The target is bacterial large ribosomal subunit protein uL10.

Target sequence: MPSEKILAQKQQLVTGLAEQLKASISGVLVDYTGISVEDDTKLRAELRAANVDYSVKKNSIIGRAAEAAGLTGLDDVLKGATALATSTEDLVAPAKILAKFAETHPNFKIKAGFIEGKAATGVEVEALAKLPPKEVLVAKALGGLNAPISGFVMVLNANLRGLVVALNAIAEKQSA

Starting minibinder sequence: SEAEEEAETNIILRNLAIRMAKGRRAFLRENFPHSPKGQRAIRELERQIRSLREQVRELERILRKLQQ

A model of the two together, with the target as the first chain:
């Protein structure tokens, strides 16, 4: 059994991380295996420029902090080497930066994420990364009790008509 | 194909948004049940959920065409 002092130190880390998770509108968990020092430095610089917090965390600390923050559904990915990226201001930036980096680094993998206190799968994070940066910035301008979800919905609505037209045209060519 | 992946990605995003909107609605119902501001936010979320569901159905129809 861990000593009383070690348990108290872990509780402090859990509490601090839980507060960070609650304050964050988005986050991404990655496996950072195989990254060179040069590439890691570049990644951290890009994340810092986007105001994304990025650090290696123990899986046990992430799991307990997520539970305290009301994030369920992350336990299955809390294995191996884990780094956590969070943003208090940008819904998409952690996902977009990390997904782009993963395209050229085969052992660097998106494990999962979260958006507004709800867990997201790796597939959902990768989908989020495909949103245009310009439309996400417009969403930040709106306030209110629904602000983050309203911004996300606004981005999806703005692209719908063009998307539907283009995809239907492709589908009609295939059936003709 | 790229078109199928595009449709699937956009279905995933809308289902994620629906899940988030339902969670936010539940939060507002529990914490702001009598607030006029809270009630307006709930009605907005309900409209958004309906619209997103319609968008998913449209994209699913297109996806089925693409998969032929």
């Amino acid at each position: 059994m861990p000593s009383e002092k070690i348990l108290a130190q872990k509780q402090q880390l859990v509490t601090g991380l839980a507060e960070q998770l609650k304050a964050s509108i988005s986050g991404v968990l990655v496996d950072y295996t195989g990254i060179s020092v040069e590439d890691d430095t570049k990644l951290r610089a890009e994340l810092r420029a986007a105001n994304v917090d990025y650090s290696v965390k123990k899986n046990s600390i992430i799991g307990r902090a997520a539970e305290a923050a009301g994030l369920t559904g992350l336990d299955d990915v809390l294995k191996g080497a884990t780094a956590l990226a969070t943003s208090t201001e940008d819904l998409v930036a952690p996902a977009k930066i990390l997904a782009k980096f993963a395209e050229t680094h085969p052992n660097f993998k998106i494990k999962a994420g979260f958006i507004e206190g709800k867990a997201a799968t790796g597939v959902e994070v990768e989908a989020l990364a495909k949103l245009p940066p310009k439309e996400v910035l417009v969403a930040k301008a709106l306030g209110g009790l629904n602000a983050p979800i309203s911004g996300f919905v606004m981005v999806l609505n703005a692209n719908l008509r063009g998307l539907v037209v283009a995809l239907n045209a492709i589908a009609e060519k295939q059936s003709a | 194909s790229e078109a199928e992946e595009e449709a699937e990605t956009n279905i995933i995003l809308r289902n994620l948004a629906i899940r988030m909107a339902k969670g936010r609605r539940a939060f507002l119902r529990e914490n702001f049940p009598h607030s006029p501001k809270g009630q307006r936010a709930i009605r907005e979320l309900e409209r958004q959920i309906r619209s997103l569901r319609e968008q998913v159905r449209e994209l699913e129809r297109i996806l089925r065409k693409l998969q032929q």

Every structure and outcome here is a computational prediction, with no lab measurement behind it.

## Round 1: R19 and E44

Binder R19 forms a salt bridge with target E124 and a hydrogen bond to the backbone of A119, while binder E44 grazes target N146 and S150. Is R19->P + E44->R tolerated without loss of predicted affinity?

No, predicted affinity falls sharply, and the starting design remains the running best. The variant cannot be placed reliably on the target. Proline probably disrupts the first helix as well as removing arginine's polar contacts, though neither mutation is tested alone.

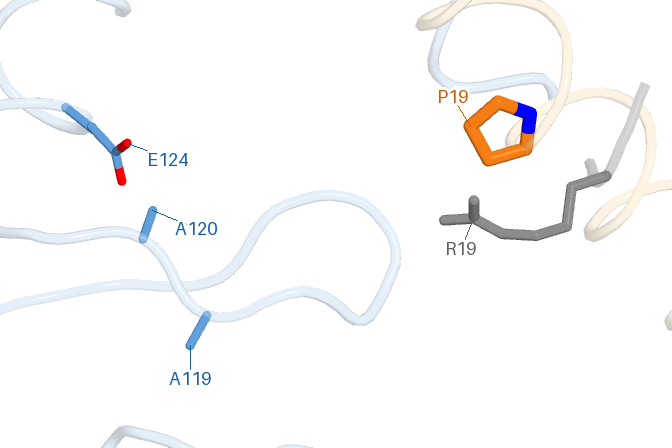
R19->P beside target A119, A120 and E124, with the old side chain gray, the new one orange and target residues blue. The close-ups each come from a single predicted structure, whose polar contacts are dashed; some don't hold up in repeat predictions, and the text doesn't count them.

## Round 2: F32

F32, in the binder's loop, makes no lasting contact with the target. Is F32->Y worth synthesizing if the goal is tighter predicted binding?

Likely so, as computed binding improves. Y32 rests against target L145, and its hydroxyl may suit a partly exposed site while the ring covers the leucine. F32->Y joins the running best.

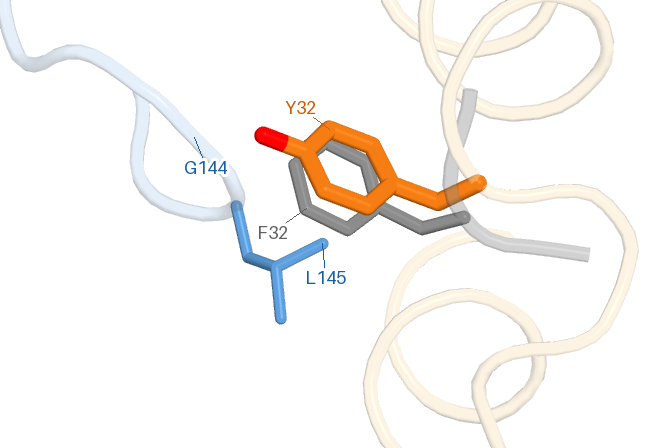
F32->Y with target G144 and L145.

## Round 3: T9 and Y32

Binder T9 lies against target A127 and K130, and binder Y32 against target L145. Does T9->M + Y32->W leave modelled binding intact?

No, the pair is predicted to impair it. M9 keeps threonine's partners and binder L45 gains target I149, but W32 loses L145. Tryptophan may be too bulky for the loop site, although methionine could share the blame.

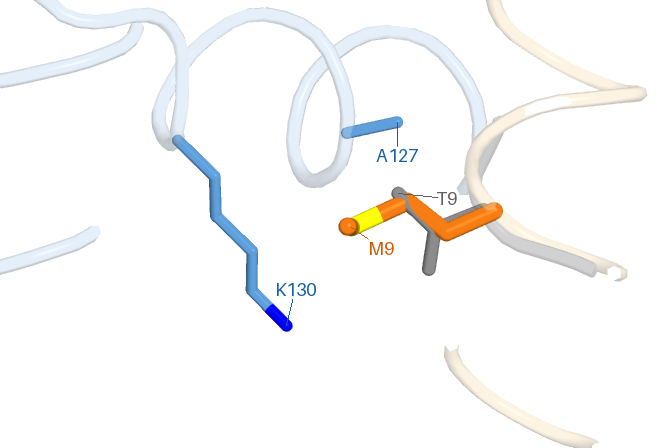
T9->M with target A127 and K130.

## Round 4: E6 and L16

In the binder's first helix, E6 touches target L163, and L16 sits against target E124, L128 and F152. Would E6->K + L16->V tighten or loosen the predicted grip?

It is expected to loosen it greatly. K6 still meets L163, but V16 retains only F152, and binder L13 loses target L128. Valine is plausibly too short for this hydrophobic patch, and the charge reversal at position 6 may add to the cost.

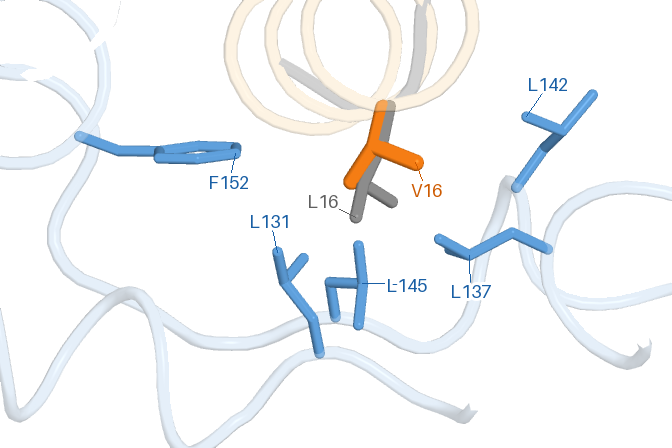
L16->V with target L131, L137, L142, L145 and F152, the old binder overlaid on the new pose.

## Round 5: R14 and L16

Binder R14 leans on target L156 and hydrogen-bonds to its backbone, while binder L16 meets target E124, L128 and F152. Is R14->E + L16->K predicted to bind worse?

Yes, far worse, and no dependable bound arrangement emerges. Glutamate cannot donate arginine's hydrogen bond, and lysine brings a charge to a largely nonpolar patch, so either could be responsible.

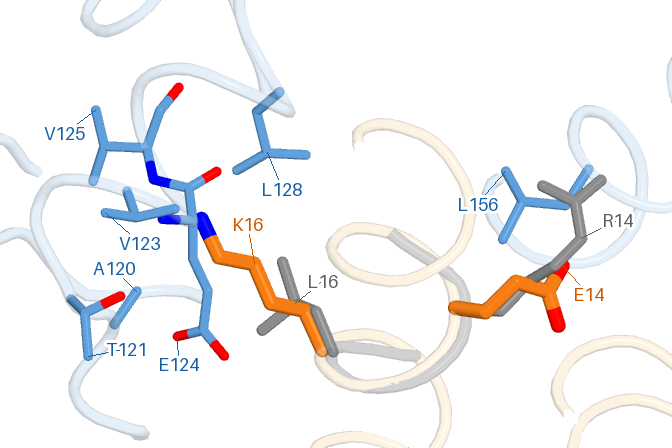
R14->E + L16->K overlaid on the earlier pose, near target residues including E124, L128 and L156.

## Round 6: K37 and Q48

In the binder's second helix, K37 contacts target L145 and Q48 contacts target V153. True or false: compared with the running best, K37->E + Q48->L changes predicted binding very little.

False; computed binding deteriorates. L48 keeps V153, but E37 only brushes L145. Binder A41 gains contact with target L145 and N146, and binder L45 with N146, while binder L59 loses target L163. The helix may settle less favorably, though the two mutations' effects cannot be separated.

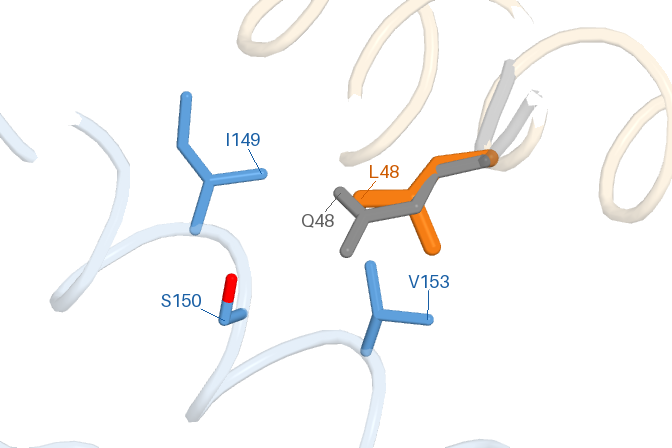
Q48->L with target I149, S150 and V153.

## Round 7: T9 and N10

Binder T9 touches target A127 and K130, and its neighbor N10 touches target L163. Is T9->A + N10->F tolerated without loss of modelled affinity?

No, the predicted loss is large. A9 keeps the same partners, and F10 reaches target P132 and L167 as well as L163. Other contacts appear, including a salt bridge from binder R14 to target E135, but binder E6, L13 and M20 lose target L163, L156 and I115, respectively. The bulky ring may disturb the first helix's packing, though alanine's share is unknown.

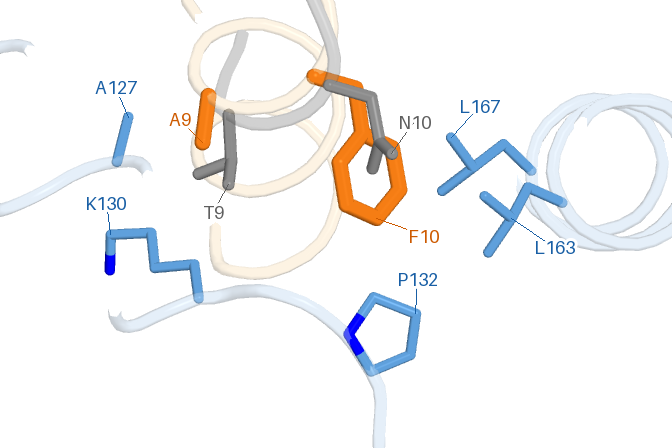
T9->A + N10->F with target A127, K130, P132, L163 and L167.

## Round 8: Q48

Binder Q48 rests on target V153. Is Q48->I worth making in pursuit of tighter predicted binding?

No, it is expected to bind worse. I48 still touches V153, and binder A41 and E44 gain hydrogen bonds to target N146, so the contacts do not explain the decline. Together with round 6, it suggests that this position may prefer polar glutamine to a branched hydrophobic side chain.

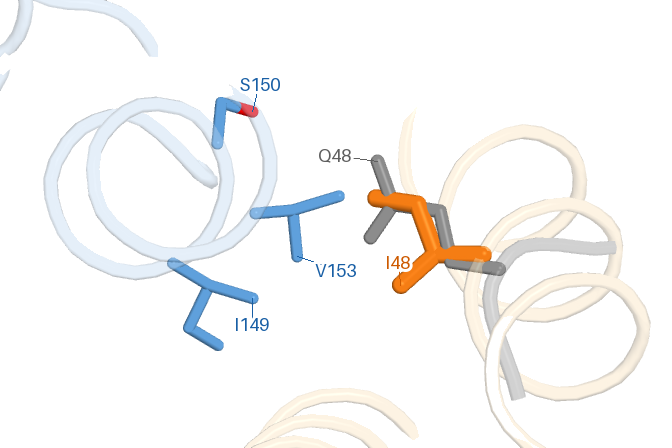
Q48->I with target I149, S150 and V153.

## Round 9: L13 and L16

Binder L13 nestles among target A127, L128, L131, F152 and L156, and binder L16 adjoins target E124, L128 and F152. Does L13->E + L16->H leave computed binding intact?

No, predicted binding is severely impaired, and the binder's placement becomes uncertain. Burying charged or polar groups in this hydrophobic patch is probably costly, though the damage cannot be assigned to either mutation.

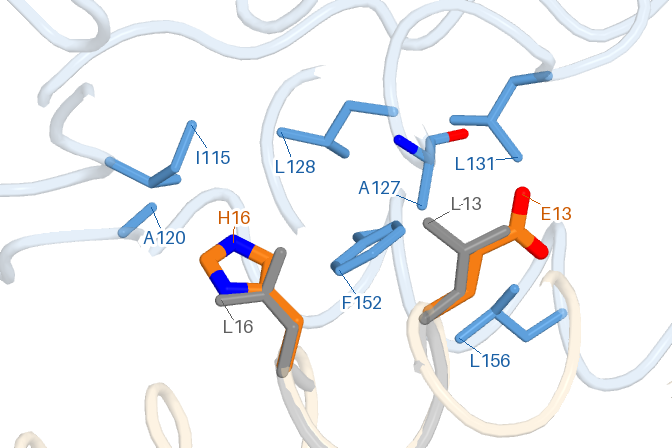
L13->E + L16->H overlaid on the earlier pose, near target residues including L128, L131, F152 and L156.

## Round 10: G23

G23, in the binder's first helix, just skims target K118. Would G23->L tighten or loosen the modelled grip?

The prediction is a much looser grip. L23 finds no stable partner, the binder shifts on the target, and binder I12 loses target A127. The original fit probably leaves too little room for leucine.

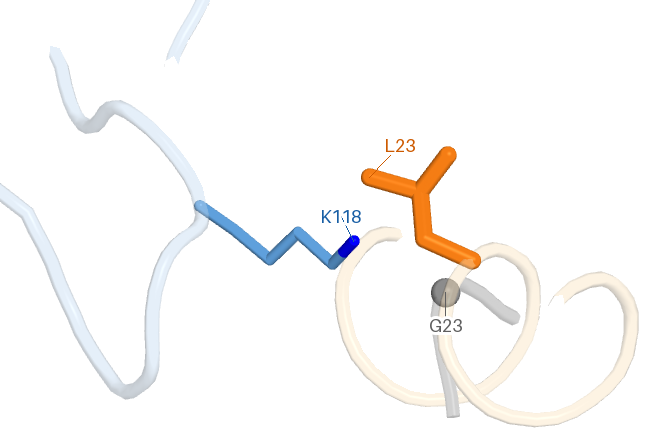
G23->L with target K118.

## Round 11: L66

Near the binder's C-terminus, L66 lies against target I170 and A171. Is L66->W expected to bind the target worse?

Yes, predicted binding weakens. W66 makes only glancing contact with A171, and binder E58, I62 and K65 lose target V164, N168 and A171, respectively. The large ring seems to pry this end of the second helix away.

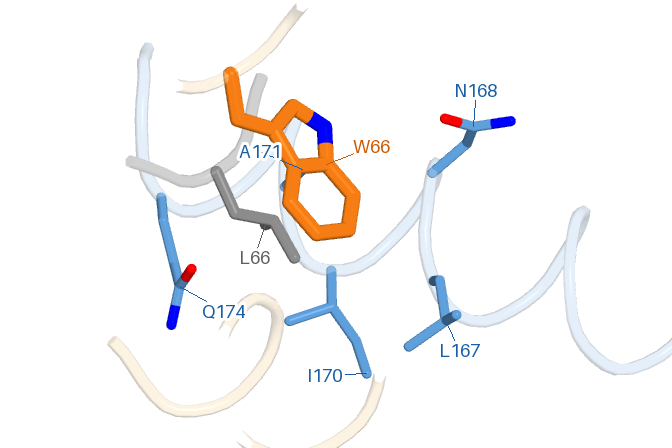
L66->W with target L167, N168, I170, A171 and Q174.

## Round 12: A3

Near the binder's N-terminus, A3 touches target I170. True or false: compared with the running best, A3->V changes computed binding very little.

False; predicted binding deteriorates sharply. V3 still meets I170, while binder L45 gains target I149 and binder L59 loses target L163. These modest changes hardly explain so large a drop. Valine's branching may crowd the site or weaken the helix.

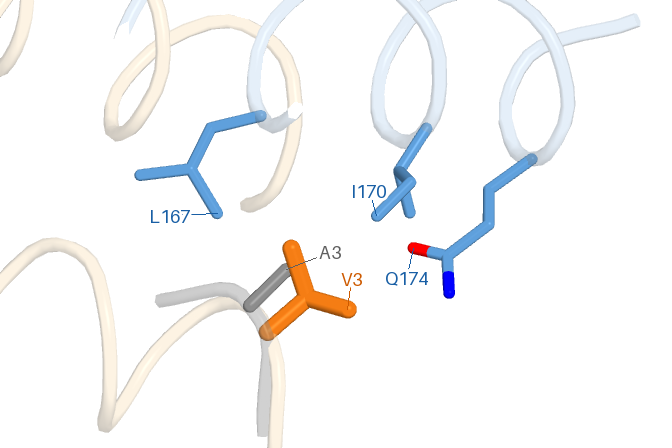
A3->V with target L167, I170 and Q174.

## Round 13: Q39 and L52

In the binder's second helix, Q39 has no consistent target partner, and L52 lightly brushes target V153 and L156. Is Q39->R + L52->F tolerated without loss of predicted affinity?

Yes, and predicted affinity even improves, so both mutations enter the running best. F52 fits against target V153, L156 and N157, while R39 still lacks a partner. Binder M20 trades target I149 for K118. The ring plausibly fills space that leucine leaves open, but a contribution from arginine cannot be excluded.

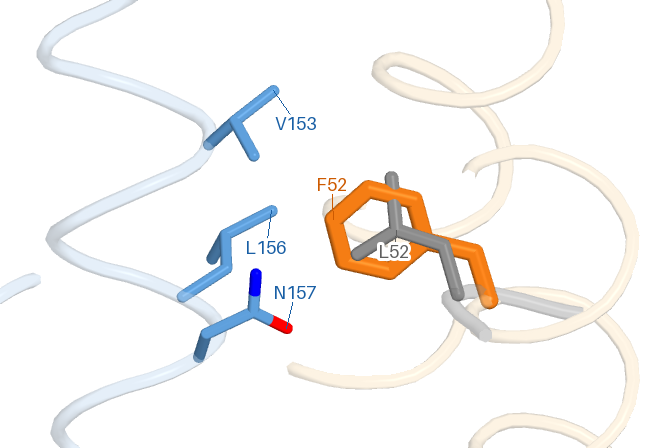
L52->F with target V153, L156 and N157.

## Round 14: R24 and Y32

Binder R24 now hydrogen-bonds to the backbone of target G144, and binder Y32 covers target G144 and L145. Is R24->W + Y32->S worth synthesizing for tighter predicted binding?

No, it is computed to bind far worse. W24 contacts target G117, K118 and P148, and binder L16 gains target A120, but the hydrogen bond is gone and S32 has no lasting contact. Releasing the target's loop at both positions probably outweighs the new packing.

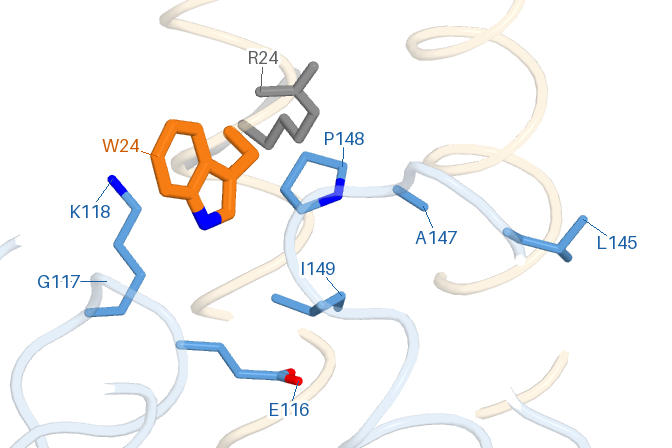
R24->W near target residues including G117, K118, L145 and P148.

## Round 15: I12 and I62

Binder I12 sits against target E124 and A127, and binder I62 against target V164, L167 and N168. Is I12->T + I62->A predicted to bind worse?

Yes, much worse. T12 keeps its partners, but A62 reaches only L167. Both mutations remove nonpolar surface, so poorer packing at either site could account for the result.

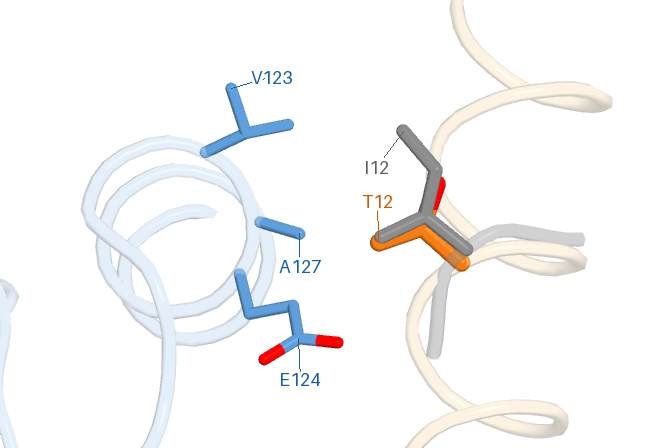
I12->T with target V123, E124 and A127.

## What the target favors

The overall best carries F32->Y + Q39->R + L52->F. Its interface is modelled with confidence, and its predicted binding is far better than the starting design's.

Final sequence: SEAEEEAETNIILRNLAIRMAKGRRAFLRENYPHSPKGRRAIRELERQIRSFREQVRELERILRKLQQ

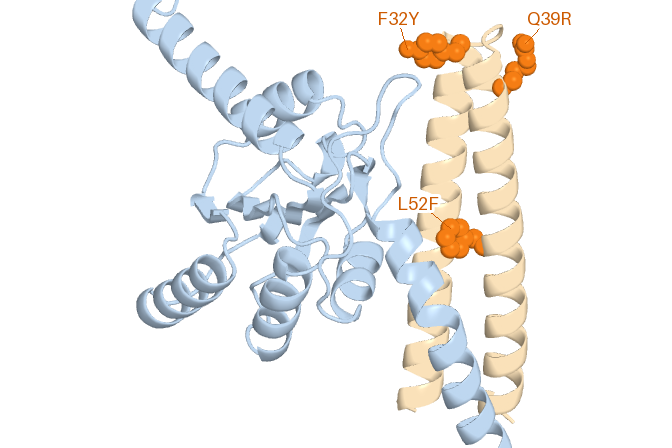
The final complex, with the target pale blue, the binder pale orange and the side chains changed from the start as orange spheres.

The predictions favor two helices with a closely fitted hydrophobic face. On the first, binder I12, L13, L16, A17 and M20 cover the patch around target A127 and F152, with leucine favored at 13 and 16. On the second, binder F52, L59, I62 and L66 follow the target helix from V153 to A171, pointing to an aromatic ring at 52 and aliphatic side chains beyond it.

Around this core, the predictions favor tyrosine at binder position 32 against target L145, glutamine at 48, and arginines at 14, 19 and 24 to engage the target's backbone and E124. Only the preferences at binder positions 3, 23, 32, 48 and 66 rest on single mutations; the others are inferred from pairs or contacts.

They disfavor proline within the first helix, polar or shorter side chains in the core, and added bulk at binder A3, G23, L66 and possibly N10. Extra bulk looks most promising where it fills a gap and leaves the surrounding fit largely undisturbed.